Researcher: The target is a DUF3617 family protein from Sphingomonadales, possibly a single domain of it: MAAAVAGTLLLAPAAAQSPSMAMLGTLQTGQWDIRYREGSAATRLCVRTGREFIQLKHGGAGACSRFVVEDAPGMVTVQYTCRGNGYGRTSIRRETPALVQIESQGIADGQPFALTAEARRTGACR

The starting binder is a nanobody: QVQLVETGGGLVQPGGSLRLSCAASGFNFSDSLMGWARQVPGKGLEWVSYILDGGLIYYQDSVKGRFTISRDNAKSTVYLQMNSLKPEDTAVYYCATLYFLRGGGGAKLSWGQGTQVTVSS

The predicted pose of the binder on its target:
């Protein structure tokens, strides 16, 4: 009797306990090349969790909070706010575990920004 | 065709209020960054306020607490409520949008024609 009740509770809470942004965890770790459609110089990024793609404009700002807007198997959309330096909203669409399309827009240093990027895994991080 | 049409400018005394409106068309308004910039006489263009859905709002320091940006996605309209106006707020105010092109073609910044705001005794 206790096992049936525990199983029911585990099933329902398990759906609510799914890792946030699970799709990002399906991306291959390693070095990724990032190419921007707006013509900015390509950059490289060492990817460990996939969350490194969220703040391409703001970088690894430590004072940013995040709110997940969409969390689907092929697409993640995250809003983030960096105290004193604006905000962004980033959509990451997975084409393969080694290839994503990124759209990000917001405010950095008091200026509006928008970027469209293709990121592709190219090897191991150095 | 992207169109942004500003209204609501005019002459007002210091301490007064104005509400600017910007009617938008020709792009996916709900997914787009909307904002206001101003051209102050003798200065360059400066950003005033921006809004993105999900409560993401920015104000330049000189207008915080006095100006309020909002949007109505059903009407494709962005607003700027300007209270406690000062002579330094005198400018041409432009609506702006930063939106993504269809088919992954990148992003574009588009402007309206501007509306004059004059704060004078």
């Amino acid at each position: 009797m206790a096992a049936a009740v525990a199983g029911t509770l585990l099933l329902a809470p398990a759906a609510a306990q799914s890792p946030s942004m699970a799709m990002l965890g399906t991306l291959q770790t390693g070095q990724w090349d990032i190419r921007y459609r707006e013509g900015s110089a390509a950059t490289r990024l060492c990817v460990r969790t996939g969350r490194e793609f969220i703040q391409l404009k703001h970088g690894g700002a430590g004072a940013c909070s995040r709110f997940v807007v969409e969390d689907a198997p092929g697409m993640v959309t995250v809003q983030y706010t960096c105290r004193g330096n604006g905000y962004g909203r980033t959509s990451i669409r997975r084409e393969t575990p080694a290839l994503v399309q990124i759209e990000s827009q917001g405010i950095a240093d008091g200026q509006p920004f928008a970027l469209t990027a293709e990121a592709r895994r190219t090897g191991a991080c150095r | 065709q992207v169109q942004l049409v500003e209204t609501g400018g005019g002459l007002v005394q210091p301490g007064g209020s104005l509400r600017l409106s910007c009617a938008a068309s020709g792009f996916n308004f709900s997914d787009s960054l909307m904002g206001w910039a101003r051209q102050v006489p003798g200065k360059g263009l400066e950003w005033v306020s921006y809004i993105l859905d999900g409560g993401l709002i920015y104000y330049q320091d000189s207008v915080k607490g006095r100006f309020t940006i909002s949007r109505d996605n059903a009407k494709s309209t962005v607003y700027l409520q300007m209270n406690s106006l000062k002579p330094e707020d005198t400018a041409v105010y432009y609506c702006a949008t930063l939106y993504f092109l269809r088919g992954g073609g990148g992003a574009k910044l588009s402007w309206g024609q501007g509306t004059q705001v004059t704060v004078s005794s």

How does it sit?

Modeller: It lies mainly across the target's strands. Numbering runs sequentially along each chain, and residues belong to the binder unless I say target. Leu33, Trp47, Tyr50 and Leu98 gather around target Pro112, while CDR2 covers target Tyr87 and Ile107. In CDR3, Phe100 rests on target Glu103, Ser104, Gln105 and Ala114, and the backbone further along hydrogen-bonds to target loop residues Arg37 and Glu38. All structures and binding effects here are model predictions, so experiments might show otherwise.

Researcher: Take that as the template, meaning the best design so far. Is the p.Tyr58Pro variant predicted to hold onto the target as well as before?

Modeller: No, it is predicted to hold on far less well. Tyr58 in CDR2 lies against target Ile107 and Gly110, whereas proline meets target Tyr87. Backbone hydrogen bonds from Asp31 and Leu56 also disappear, suggesting that proline's constrained backbone disturbs the wider fit.

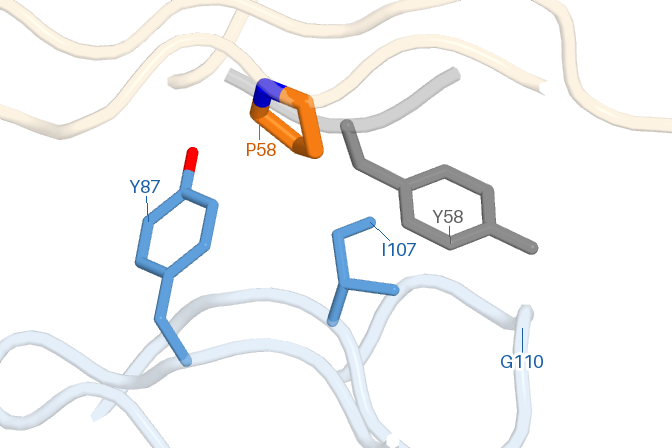
The p.Tyr58Pro site, with the old side chain gray, the new one orange, and target Tyr87, Ile107 and Gly110 blue. Only one of the repeated predictions is pictured each time, with dashes for its possible hydrogen bonds; the text goes by what most predictions agree on, which may be fewer bonds.

Researcher: Can I order p.Phe100Arg without expecting to lose binding?

Modeller: No, predicted binding drops sharply. Phenylalanine spreads over the target's strands around Gln105 and Ala114, but the arginine variant has no reliable placement. A flexible, charged side chain probably substitutes poorly for that flat ring.

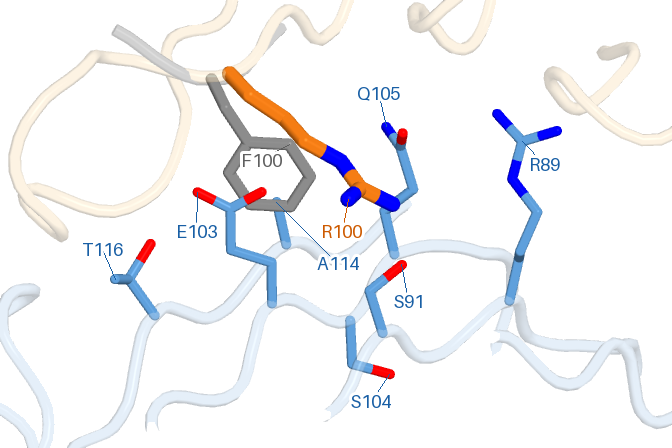
The p.Phe100Arg variant laid onto the template's pose, near target Glu103, Gln105 and Ala114.

Researcher: Is p.Phe100Asn with p.Gly105Trp predicted to bind more strongly?

Modeller: No, it is predicted to bind much more weakly. CDR3 loses the Phe100 ring and gains bulk where Gly105 only grazes target Arg37. No dependable pose emerges, so contacts cannot apportion the blame.

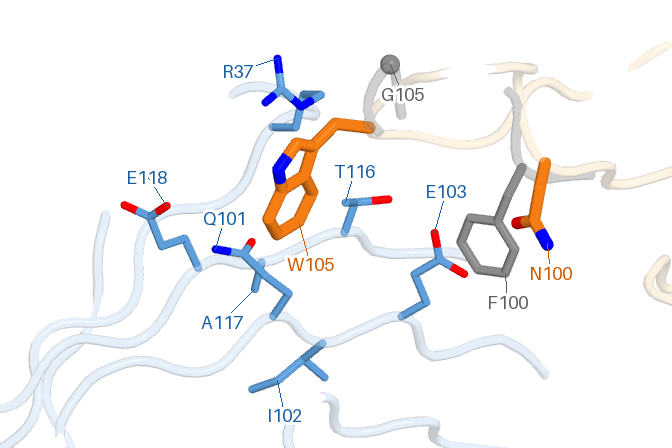
The p.Phe100Asn and p.Gly105Trp variant laid onto the template's pose, near target Arg37, Glu103 and Thr116.

Researcher: Does p.Gly55Arg still hold on as well in the model?

Modeller: Yes, and its predicted hold is even better. Gly55 in CDR2 has no consistent partner, while arginine reaches target Phe67, and nearby Asp53 gains a hydrogen bond to target Gln79. Arginine's long chain and flat charged tip suit an aromatic face, though either contact could explain the gain. This becomes the template.

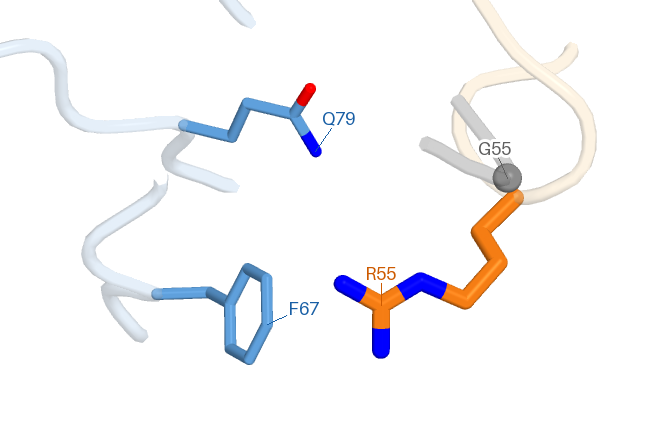
The p.Gly55Arg replacement with target Phe67 and Gln79.

Researcher: Can I order p.Asp31Tyr with p.Tyr50Leu and expect to keep binding?

Modeller: Yes, binding is predicted to improve. In CDR1, Tyr31 keeps aspartate's backbone hydrogen bond to target Arg89, leans on that residue, and adds hydrogen bonds to target Ser91 and Glu103. The smaller Leu50 still covers target Ile107 and Pro112, and Leu33 now reaches target Gly106 and Ile107. Either replacement could be responsible, and both enter the template.

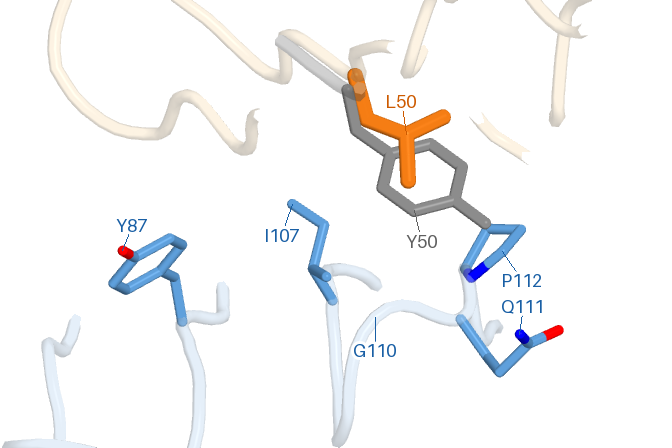
The p.Tyr50Leu replacement with target Tyr87, Ile107 and Pro112.

Researcher: Is p.Phe100Ile predicted to bind more strongly?

Modeller: No, computed binding is far weaker. Isoleucine retains target Glu103 and Gln105 and picks up target Thr116, but lets go of target Ser104 and Ala114, the latter now touched by Ala107. Hydrophobicity alone seems insufficient here, and the ring's shape probably matters.

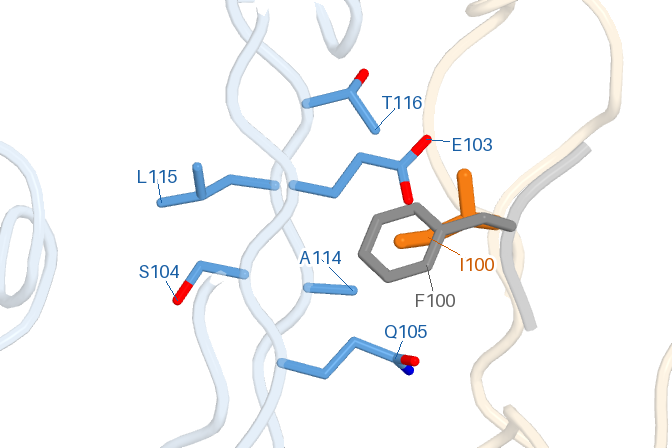
The p.Phe100Ile replacement with target Glu103, Gln105, Ala114 and Thr116.

Researcher: Is p.Tyr31Arg with p.Gly106Arg expected to hold on as well as the template?

Modeller: No, it is expected to hold on less well. Arg31 forms a salt bridge with target Glu103, but gives up tyrosine's hydrogen bond to target Ser91 and its packing against target Arg89. Arg106 leans on target Arg37, which glycine only brushes, and Arg55 leaves target Phe67. Both new arginines sit near target arginines, so repulsion may offset the salt bridge.

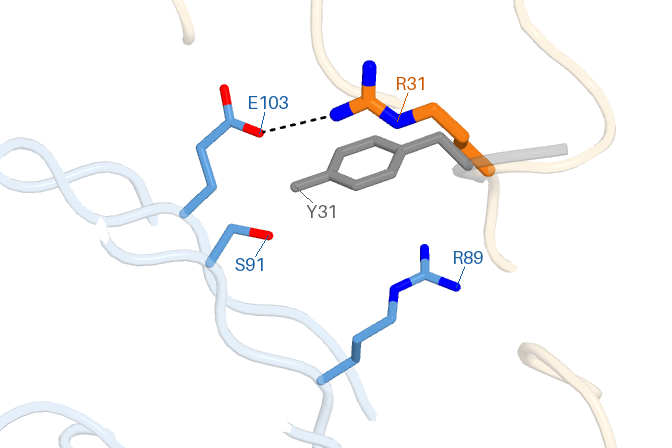
The p.Tyr31Arg replacement with target Arg89, Ser91 and Glu103.

Researcher: Can I order p.Leu50Tyr with p.Leu56Phe without expecting a loss?

Modeller: No, predicted binding drops. The restored Tyr50 still meets target Ile107 and Pro112. Phe56, like leucine, covers target Gln79 and Tyr87, and regains a backbone hydrogen bond to the latter. However, Leu33 loses target Ile107 and Arg55 loses target Phe67, so the larger rings may displace their neighbours.

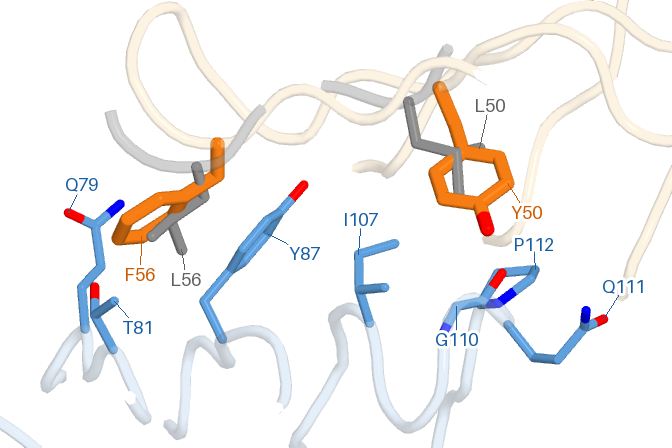
The p.Leu50Tyr and p.Leu56Phe replacements with target Gln79, Tyr87, Ile107 and Pro112.

Researcher: Is p.Tyr58Arg with p.Phe100Arg predicted to bind more strongly?

Modeller: No, it is predicted to bind far more weakly. Charges replace the rings lying on target Ile107 and Gln105, and the binder's placement becomes uncertain. Arg100 alone has that effect on the starting design, so this says little about Arg58.

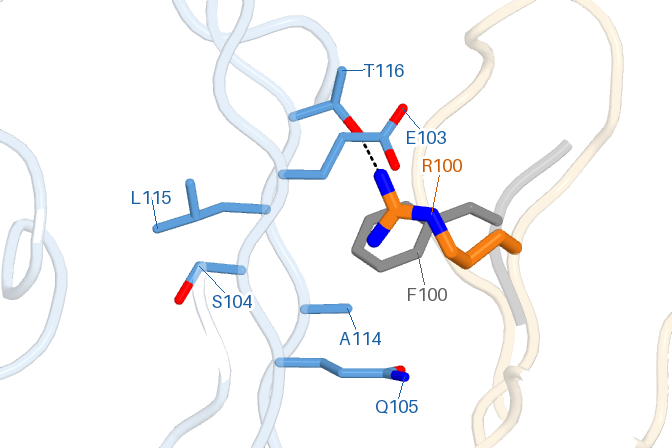
The p.Phe100Arg replacement with target Glu103, Ser104, Gln105 and Ala114.

Researcher: Does p.Arg55Met with p.Gly106Tyr keep the template's modelled hold?

Modeller: No, its modelled hold is weaker. Methionine does not retain arginine's contact with target Phe67. Tyr106 settles against target Arg37, but the backbone hydrogen bonds from Gly104 and Ala107 to target Arg37 and Glu38 vanish. Glycine may allow a loop shape that tyrosine disfavors, though the two replacements' effects cannot be separated.

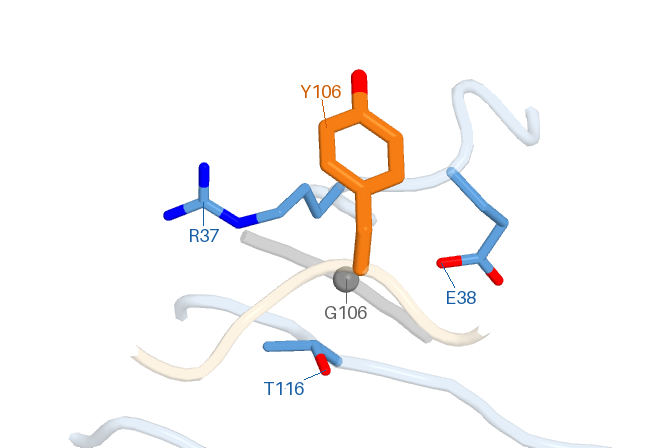
The p.Gly106Tyr replacement with target Arg37, Glu38 and Thr116.

Researcher: Can I order p.Ser32Arg with p.Leu33Lys and expect to keep binding?

Modeller: No, predicted binding falls steeply. In the template, Ser32 only skims target Gln105, while Leu33 sits against target Gly106, Ile107 and Pro112. Burying lysine's charge on that nonpolar patch could be costly, but without a trustworthy pose, Arg32 is just as suspect.

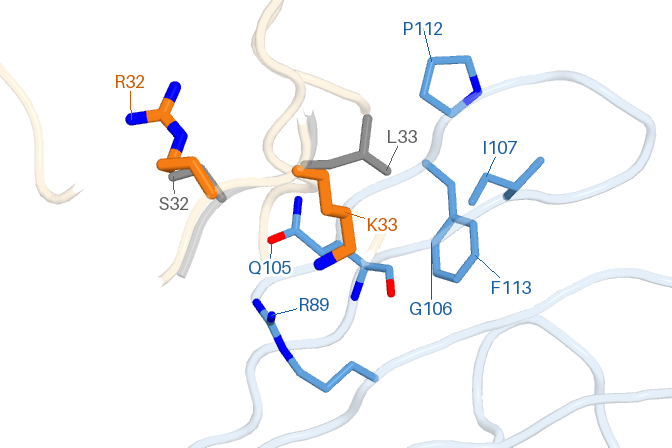
The p.Ser32Arg and p.Leu33Lys variant laid onto the template's pose, near target Gln105, Ile107 and Pro112.

Researcher: Is p.Tyr31Val with p.Arg55Asn predicted to bind more strongly?

Modeller: No, predicted binding is comparable, and the template stays. Val31 gives up tyrosine's contacts with target Arg89, Ser91 and Glu103, and Asn55 loses target Phe67. Meanwhile, Leu52 and the Leu56 backbone regain contact with target Tyr87, which might compensate.

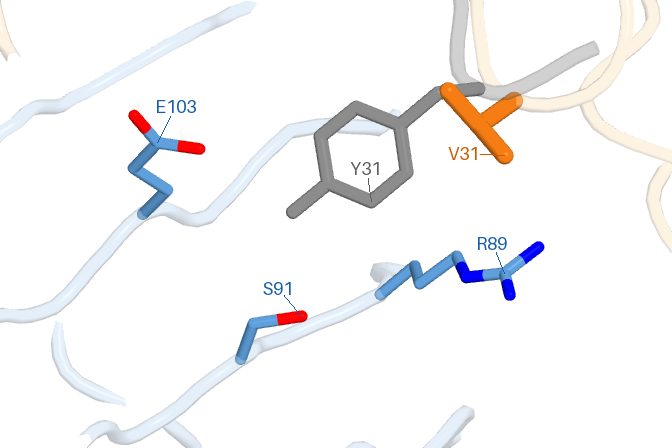
The p.Tyr31Val replacement with target Arg89, Ser91 and Glu103.

Researcher: Is p.Tyr31Trp with p.Gly104Ala expected to hold on as well as before?

Modeller: No, it is expected to hold on less well. Trp31 lies against target Thr77 and Arg89 but lacks tyrosine's hydrogen bonds to target Ser91 and Glu103. Ala104 preserves the backbone bond to target Arg37, while Arg55 loses target Phe67. The previous variant tolerates similar losses, so added bulk at either site may be the cause.

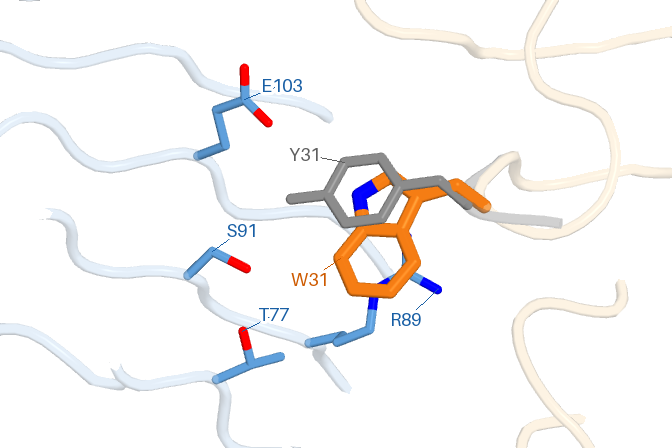
The p.Tyr31Trp replacement with target Thr77, Arg89, Ser91 and Glu103.

Researcher: Can I order p.Ser32Arg alone without expecting to lose binding?

Modeller: No, a large drop is predicted. Like serine, arginine hardly meets target Gln105, but neighbouring Tyr31 loses its hydrogen bonds to target Arg89, Ser91 and Glu103. New contacts from Leu33, Leu52 and Leu56 do not rescue it. The long side chain probably acts indirectly, by rearranging CDR1.

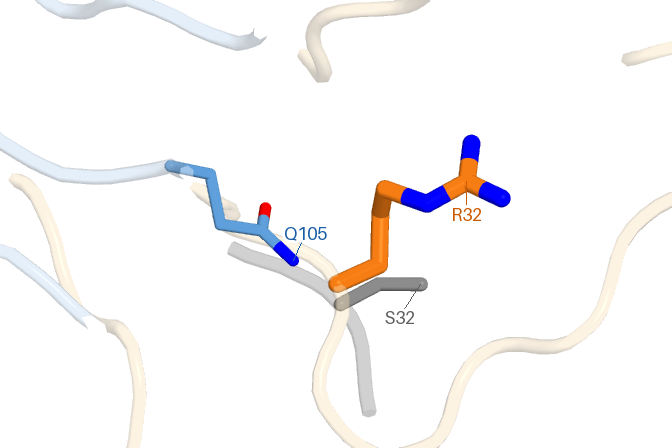
The p.Ser32Arg replacement with target Gln105.

Researcher: Is p.Ala107Lys predicted to bind more strongly?

Modeller: No, modelled binding is much weaker. Alanine's backbone hydrogen-bonds to target Glu38. Lysine loses that bond and, rather than pairing with the acid, lies against target Ala114 and hydrogen-bonds to its backbone. A small residue here may keep CDR3 seated on the target's loop.

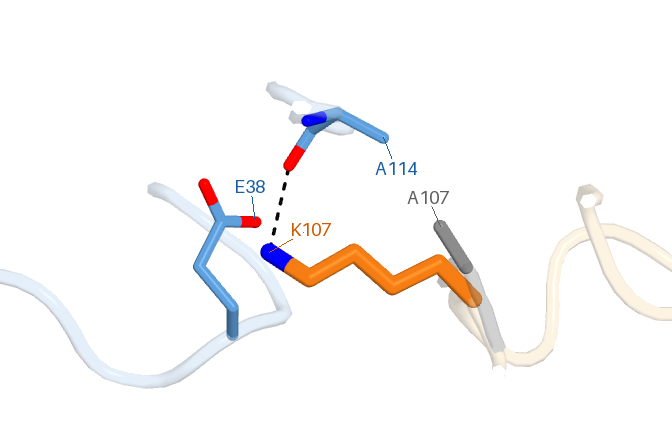
The p.Ala107Lys replacement with target Glu38 and Ala114.

Researcher: Does p.Tyr31Val with p.Arg55Ser still hold on as well in the model?

Modeller: Yes, it is predicted to hold about as well, so the template is unchanged. Val31 keeps only the backbone bond to target Arg89, and Ser55 has no lasting contact. Nothing new appears in exchange, so the contacts do not explain the tie. Evidently this template can do without the Tyr31 and Arg55 side chains.

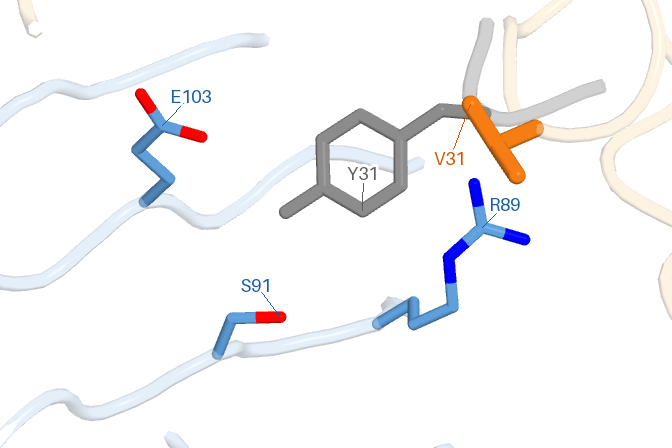
The p.Tyr31Val replacement beside target Arg89, Ser91 and Glu103.

Researcher: Can I order p.Tyr31Gln with p.Phe100Asn without expecting a loss?

Modeller: No, predicted binding drops greatly. Gln31 hydrogen-bonds to target Arg89 but not to target Ser91 or Glu103. Asn100 scarcely reaches the surface phenylalanine covers, and Ala107 loses its bond to target Glu38. Given the other variants at position 100, the missing ring is the likelier cause.

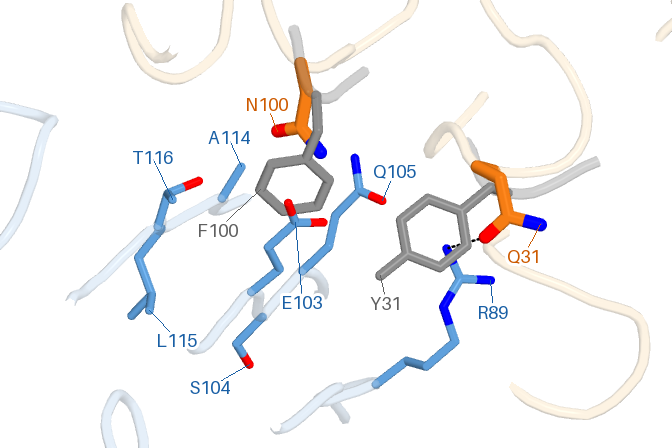
The p.Tyr31Gln and p.Phe100Asn replacements with target Arg89, Glu103, Gln105 and Ala114.

Researcher: Is p.Ile57Phe with p.Tyr58Asn predicted to bind more strongly?

Modeller: Yes, it is predicted to bind more strongly. Phe57, like isoleucine, only brushes target Tyr87. Asn58 gives up target Gly110, keeps target Ile107, and both touches and hydrogen-bonds to target Tyr87. Leu52 and the Leu50 backbone also engage that tyrosine, while Leu33 releases target Gly106 and Ile107. A closer CDR2 fit around target Tyr87 may explain the gain, though neither replacement is isolated. Both are carried forward.

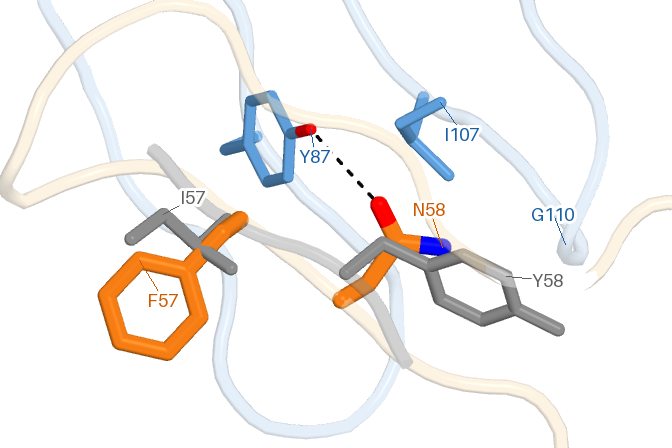
The p.Ile57Phe and p.Tyr58Asn replacements with target Tyr87, Ile107 and Gly110.

Researcher: Which design is best overall?

Modeller: The one combining p.Asp31Tyr, p.Tyr50Leu, p.Gly55Arg, p.Ile57Phe and p.Tyr58Asn. It has a confidently modelled interface and is predicted to bind far better than the start: QVQLVETGGGLVQPGGSLRLSCAASGFNFSYSLMGWARQVPGKGLEWVSLILDGRLFNYQDSVKGRFTISRDNAKSTVYLQMNSLKPEDTAVYYCATLYFLRGGGGAKLSWGQGTQVTVSS

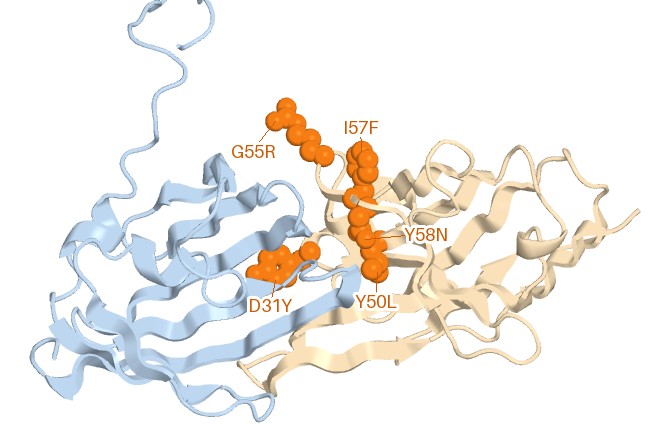
The final complex, with the target pale blue, the binder pale orange, and side chains that differ from the start as orange spheres.

Researcher: What does this target want from a binder?

Modeller: The predictions favor phenylalanine at position 100, spread over target Glu103, Ser104, Gln105 and Ala114. They also favor nonpolar side chains around target Pro112, supplied by Leu33, Trp47, Leu50 and Leu98. Around target Tyr87, the best design packs Leu52 and Leu56 and adds a small hydrogen-bonding residue, Asn58, alongside Phe57. Small residues from Gly104 to Ala107 appear to suit the backbone bonds to target Arg37 and Glu38.

Positions 31 and 55 allow some choice. Tyr31 with Arg55 does about as well as Val31 with Asn55 or Ser55, and Arg55 is not among the final design's steady contacts.

The predictions argue against arginine, isoleucine or asparagine at 100, proline at 58, arginine at 32 and lysine at 107. More tentatively, since the evidence comes from paired replacements, they discourage a charge at 33, larger rings at 50 and 56, and added bulk at 104 to 106.